# Fitting a minibinder to an NTP-binding protein

The binder covered a mostly helical surface of an NTP-binding protein from Pseudomonadota, where small and aliphatic side chains lay between a tyrosine and a group of arginines. All structures and binding outcomes described here were computed, and none rests on an experimental measurement.

Target sequence: MSPADAQVLALQGPLTIASVGEWRERGRELARKGDLTIDLSAVTEADSAALAVLIDWLRTARGAGHTLTQRGMPGGLCSLAALYGVDELIPAQA

Starting minibinder, 90 residues: MLSAKEVDKIEKEEGKKLSDDDKEAIQKAIFKMQDALDAGESIEEIIKIAKENVDSKKMKILVFGFFIGLAALYGLDEKSVKEFYNKLLN

Computed backbone of the complex, before any changes:
Amino acid sequence: MSPADAQVLALQGPLTIASVGEWRERGRELARKGDLTIDLSAVTEADSAALAVLIDWLRTARGAGHTLTQRGMPGGLCSLAALYGVDELIPAQA
Amino acid sequence: MLSAKEVDKIEKEEGKKLSDDDKEAIQKAIFKMQDALDAGESIEEIIKIAKENVDSKKMKILVFGFFIGLAALYGLDEKSVKEFYNKLLN
Repeated sequence: MSPADAQVLALQGPLTIASVGEWRERGRELARKGDLTIDLSAVTEADSAALAVLIDWLRTARGAGHTLTQRGMPGGLCSLAALYGVDELIPAQA
Repeated sequence: MLSAKEVDKIEKEEGKKLSDDDKEAIQKAIFKMQDALDAGESIEEIIKIAKENVDSKKMKILVFGFFIGLAALYGLDEKSVKEFYNKLLN
């Protein structure tokens, strides 16, 4: 049994205003089911919509009694997360 | 509309880091705005939440930048985004 296997959502490509909607329900479903790690290592472009969807998933996880973590967050997105204080809410997975 | 590049420019122009209190206020505004969007509240309620929780130009710009992302997630039209901007920052 591998809790990270069922509970990892690997994003890829741009995570922007134009593309974020395609991921929304997948992340929500996983966040409701259990603790979730968002793998951002293959994300090629991000804007504030990336933060919006991560916060949406955080809220979904919290509402269901689960946690949200992330890994591989691009540096630009890390800077955005720090601006909004969400870097403290979505801890990096080791 | 604000992008990661435009937010970075605002950060440079408005200061480096938010205080813990400012981050908490922005986070609170964001969470309340999303709660209202989930509940189907009007754009006027979303604007009210933003105004009640942040008051500096810097923080309003940051909340607007995040709201653009929310608009994409919730399928809000361009008119709603323009109304949010105008009423929050003007």

Binder helix 4 crossed target S48, A52 and V53 and reached I17 and R24. Helix 2 ran from target Y84 past I55 to R28 and R59, while helix 1 touched target L83. Each step edited the current lead, initially the starting design, and was judged against it.

## Step 1: F31E/D35W

Binder F31 rested on target I55 and L89, and D35 formed a salt bridge with target R59. Within the binder, the F31E/D35W change decreased the predicted affinity. No reliable bound arrangement emerged, and the pair was dropped. Putting a charge against nonpolar side chains and removing an ion pair could each have contributed.

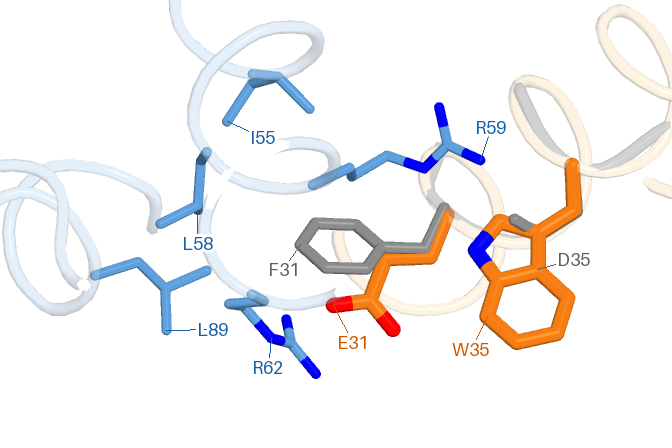
F31E/D35W laid onto the earlier pose, with old side chains gray, new ones orange, and target I55, R59 and L89 blue. Each close-up shows one of several predicted models, with close polar atoms joined by dashes; the text counts only contacts that most of the models share.

## Step 2: L73D

Binder L73, on helix 4, sat among target V20, R24, A52, V53 and D56. Adding L73D was expected to make binding much weaker. The variant could not be placed with confidence, and leucine stayed. Aspartate probably left the valines poorly covered while bringing a like charge toward target D56.

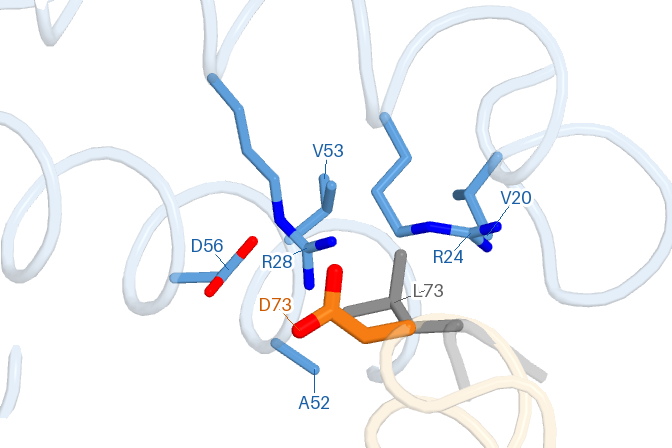
L73D beside target V20, R24, A52, V53 and D56.

## Step 3: F66E/G69D

Binder F66 lay against target L51, A52 and Y84, with a backbone hydrogen bond to Y84, while G69 grazed target S48, A49 and A52. Predicted binding under F66E/G69D was severely impaired. With no dependable complex, the pair was discarded. Carboxylates would probably be costly to bury on this uncharged patch, although neither edit was tested alone.

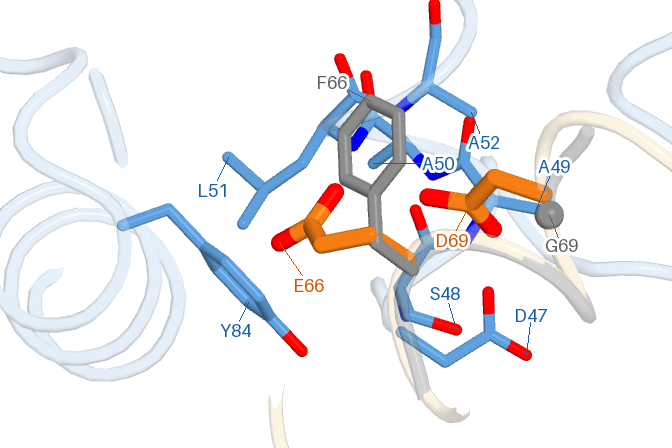
F66E/G69D laid onto the earlier pose, near target S48, A49, L51, A52 and Y84.

## Step 4: G65L

Binder G65 made a backbone hydrogen bond to target S48. With G65L, the binder was predicted to be on par with the current lead. The bond survived, though binder L70 lost contact with target A52. The site apparently had room for leucine without rewarding it, and glycine was retained.

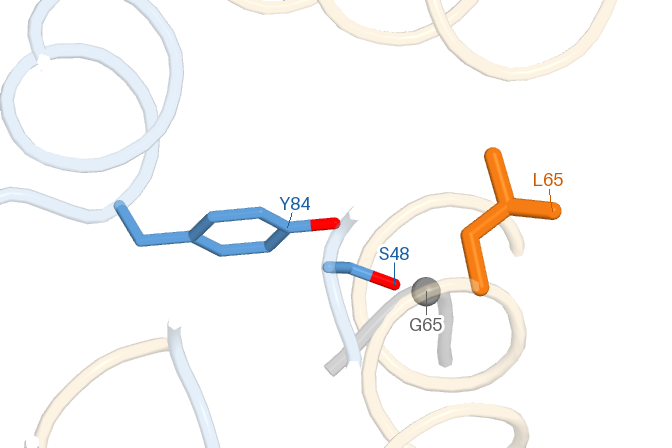
G65L with target S48 and Y84.

## Step 5: I26L/F66M

Binder I26 and F66 both touched target Y84, and F66 also covered target L51 and A52. The computed affinity of the I26L/F66M variant came out ahead, and it became the current lead. Both new residues kept the same packing partners, although the backbone hydrogen bond from position 66 disappeared. The new shapes may have settled more easily around the tyrosine, but the gain could not be assigned to either edit.

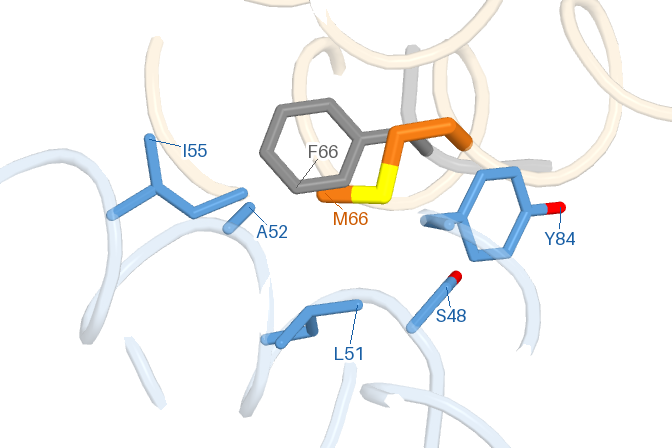
The F66M edit among target L51, A52, I55 and Y84.

## Step 6: E11F/I30F

Binder E11 touched target L83 and hydrogen-bonded to Y84, which binder I30 also contacted. In terms of predicted binding, E11F/I30F was a setback, and it was not kept. F11 reached target L80, L83 and Y84 without the hydrogen bond, and F30 moved onto target A52 and I55. Binder M66 lost target L51 and A52, suggesting crowding that new hydrogen bonds from binder Q27 and Q34 did not offset.

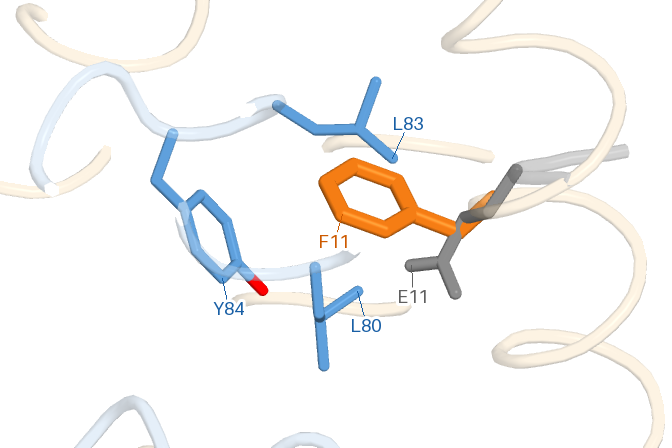
The E11F edit next to target L80, L83 and Y84.

## Step 7: D38Y/L62W

Binder D38 paired with target R28, close to the like-charged D56. Binder L62 touched target L83 and made a backbone hydrogen bond to Y84. The D38Y/L62W change lowered the modelled affinity and was set aside. W62 preserved the leucine's contacts, but Y38 found no stable partner, and packing against target V20 and R24 thinned elsewhere. The missing salt bridge was a plausible cause, as was the tryptophan's bulk.

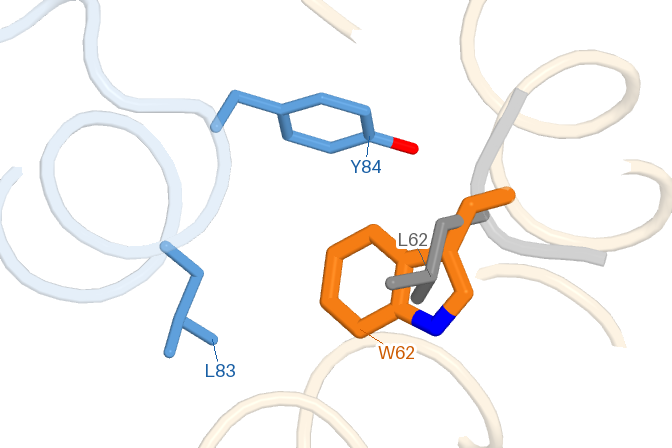
The L62W edit beside target L83 and Y84.

## Step 8: L70R

Binder L70, on helix 4, covered target A52. Introducing L70R was predicted to make binding far weaker. No trustworthy pose resulted, and leucine remained. An alanine methyl group offers a charge no compensation for lost water, which probably made arginine a poor match.

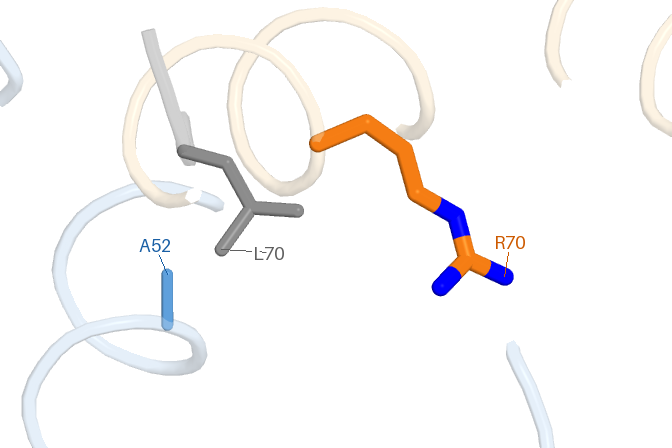
L70R opposite target A52.

## Step 9: L73Y

Binder L73 still occupied the site lined by target V20, R24, A52, V53 and D56. Modelled binding under L73Y was impaired, so the edit was rejected. Tyrosine kept all these neighbours and added a hydrogen bond to D56, so the contacts alone did not explain the loss. The larger ring may have fitted less comfortably.

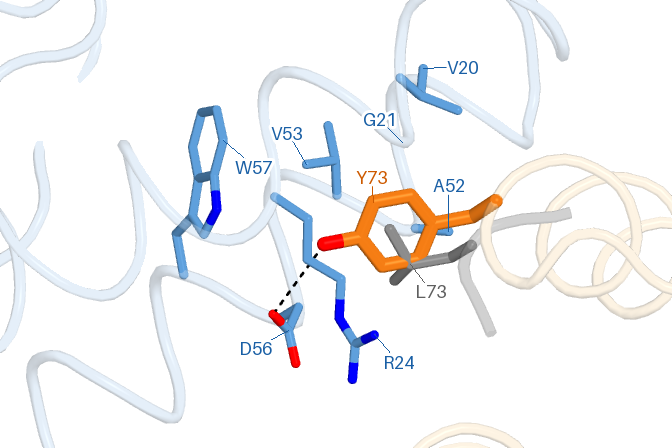
L73Y surrounded by target V20, R24, A52, V53 and D56.

## Step 10: A72Y/L73W

Binder A72 touched target I17, next to where L73 met target V20 and V53. With A72Y/L73W, the design was predicted to be a much poorer binder than the current lead. Its position on the target was uncertain, and it went no further. Adjacent large rings probably exceeded the space available at this end of helix 4.

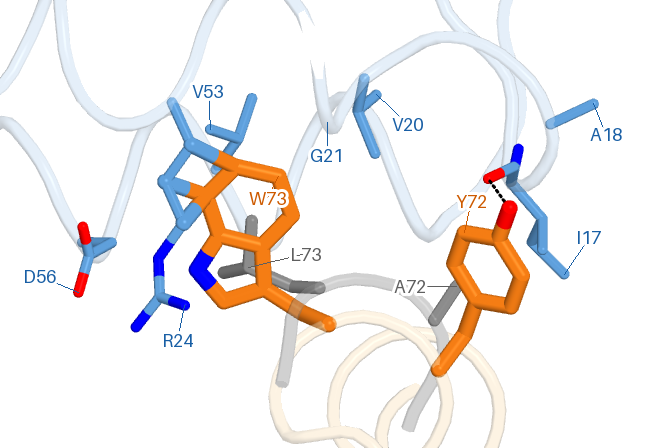
A72Y/L73W with target I17, V20, R24, V53 and D56.

## Step 11: A72I/Y74F

Binder A72 and Y74 lay against target I17 and R24, respectively. The predicted affinity of the A72I/Y74F variant came out behind, leaving the current lead in place. I72 still met the isoleucine, but F74 only brushed the arginine. Binder G69 also lost its backbone hydrogen bond to target S48, and L73 lost target V20. Either added bulk or the missing hydroxyl might have shifted the helix.

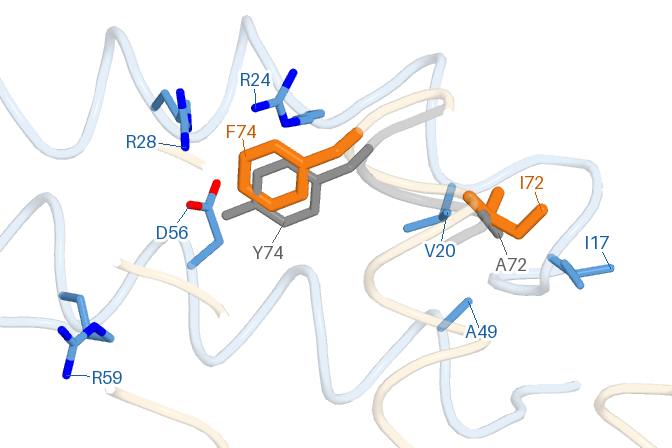
A72I/Y74F near target I17, V20 and R24.

## Step 12: E11V

Binder E11, on helix 1, contacted target L83 and Y84, hydrogen-bonding to the latter. In terms of computed binding, E11V was neither a gain nor a loss, and it was not adopted. Valine kept both neighbours without that bond. Binder M66 gained a backbone hydrogen bond to target Y84, while Q34 left target R59. The glutamate's polar contact therefore seemed dispensable.

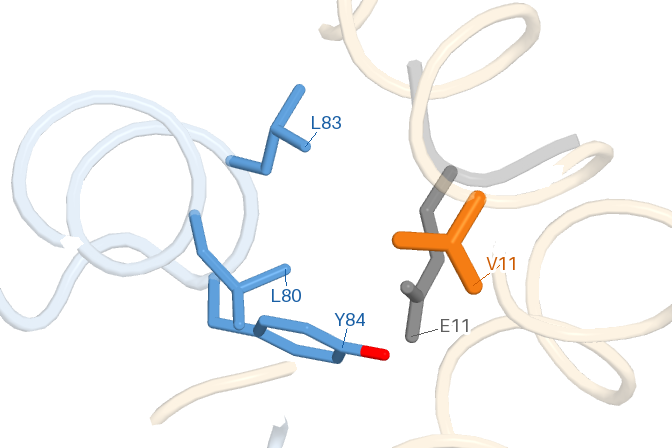
E11V alongside target L80, L83 and Y84.

## Step 13: L26M

Binder L26, on helix 2, leaned on target Y84. Within the binder, the L26M change greatly increased the predicted affinity, and this variant became the current lead. M26 still met the tyrosine, and binder I30 now packed against target I55. Unbranched, flexible methionine may have let helix 2 seat more snugly, although the modest change in contacts only partly explained so large a gain.

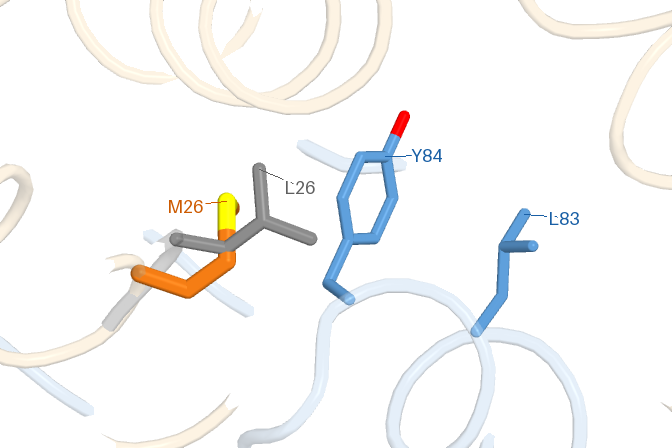
L26M with target L83 and Y84.

## Step 14: G69E/L73N

Binder G69 made a backbone hydrogen bond to target S48, and L73 filled the site around target V20 and V53. Adding G69E/L73N was expected to weaken binding sharply, and the pair was dropped. E69 pressed against target S48 and A49 without the bond, while N73 kept only target R24, to which it hydrogen-bonded. Binder G65 and I68 lost target S48 and I17, and D38 lost a salt bridge to target R24. Together, the polar replacements appeared to unseat helix 4.

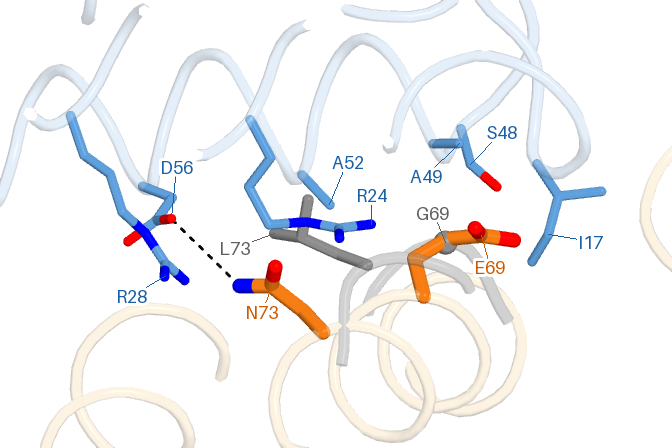
G69E/L73N near target R24, S48, A49 and A52.

## Step 15: D38G/L70K

Binder D38 now formed salt bridges with target R24, R28 and R59, and L70 covered target A52. Predicted binding under D38G/L70K was greatly impaired. No convincing complex formed in the model, and neither edit was kept. Glycine removed the arginines' partner, and lysine put a positive charge where arginine had fared badly, so both were plausible causes.

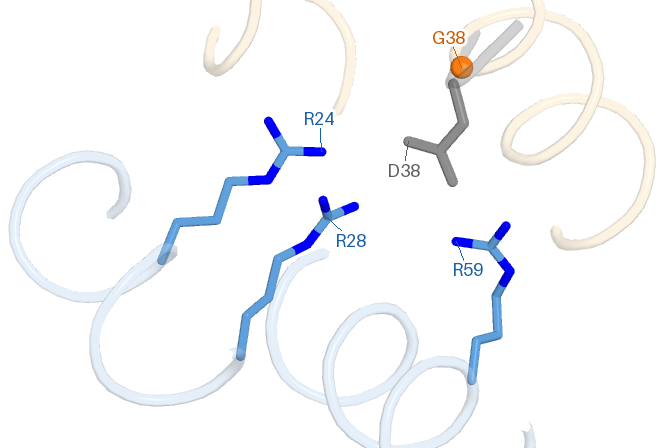
The D38G edit laid onto the earlier pose, with target R24, R28 and R59.

## Step 16: E11L

In the current lead, binder E11 touched only target L83. With E11L, the design was predicted to bind about equally well, so glutamate stayed. Leucine held the same contact, and binder D8 gained a hydrogen bond to target Y84. As with valine, the result suggested that this position did not need a charge.

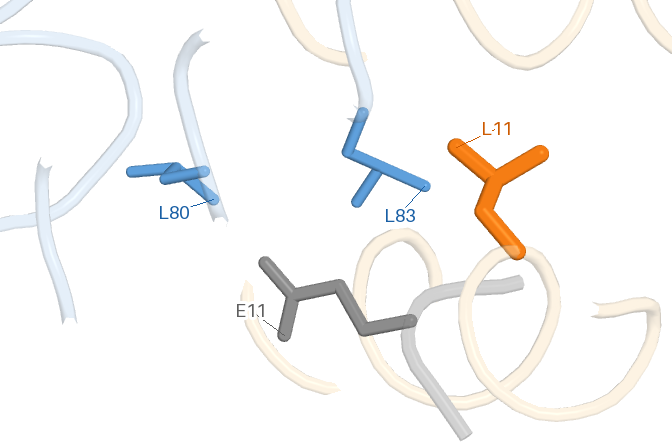
E11L beside target L80 and L83.

## Step 17: M26F/F31W

Binder M26 rested on target Y84, and F31 on target I55, R59 and L89. The computed affinity of the M26F/F31W variant came out far behind, and it was discarded. F26 kept the tyrosine, but W31 left I55 and L89 to lie against target L58, R59 and R62. Binder L62 lost target L83, and G69 lost its bond to target S48, although E11 regained target Y84. Either larger side chain might have displaced the binder.

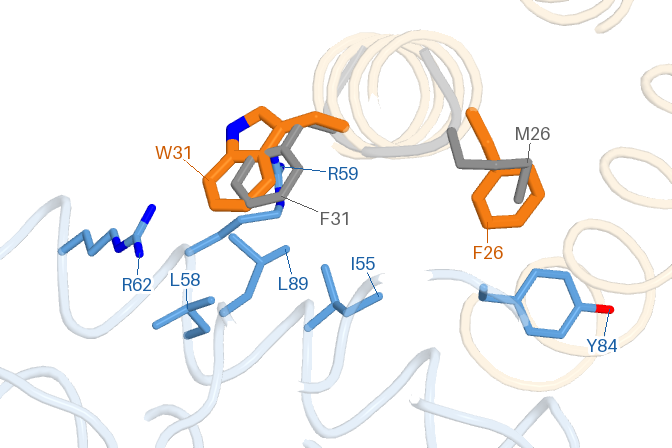
M26F/F31W among target I55, L58, R59, R62, Y84 and L89.

## The resulting design

The best design was the one from step 13, which differed from the start by I26M/F66M. It was predicted to bind far better than the starting design, with a confidently modelled interface.

Final sequence: MLSAKEVDKIEKEEGKKLSDDDKEAMQKAIFKMQDALDAGESIEEIIKIAKENVDSKKMKILVFGMFIGLAALYGLDEKSVKEFYNKLLN

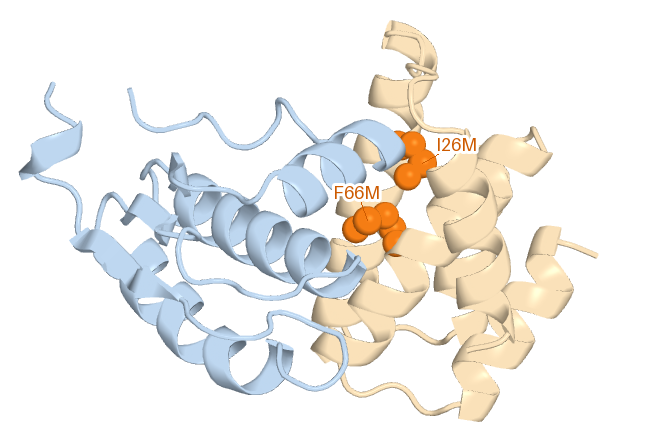
The whole final complex, with the target pale blue, the binder pale orange and the side chains changed by I26M/F66M as orange spheres.

## What this target wants from a binder

The predictions favored flexible, nonpolar side chains around target Y84. Methionine at binder position 26 had the clearest support, whereas M66 was tested as a new edit only together with I26L. Along binder helix 4, they favored leucine at 70 over target A52 and leucine at 73 against target V20 and V53. Small residues at binder 69 and 72 also seemed preferable, on the evidence of paired edits.

On binder helix 2, the favored design kept I30 and F31 against target I55, and acidic D35 and D38 facing the target's arginines, although these too were changed only in pairs. Binder position 11 accepted valine or leucine, and 65 accepted leucine, without predicted benefit.

The predictions argued against charges on the nonpolar face of helix 4, against giving up the salt bridges, and against larger aromatic rings at the positions tried. Overall, they favored moderate hydrophobic side chains over the target's nonpolar patch, with acids beside its arginines.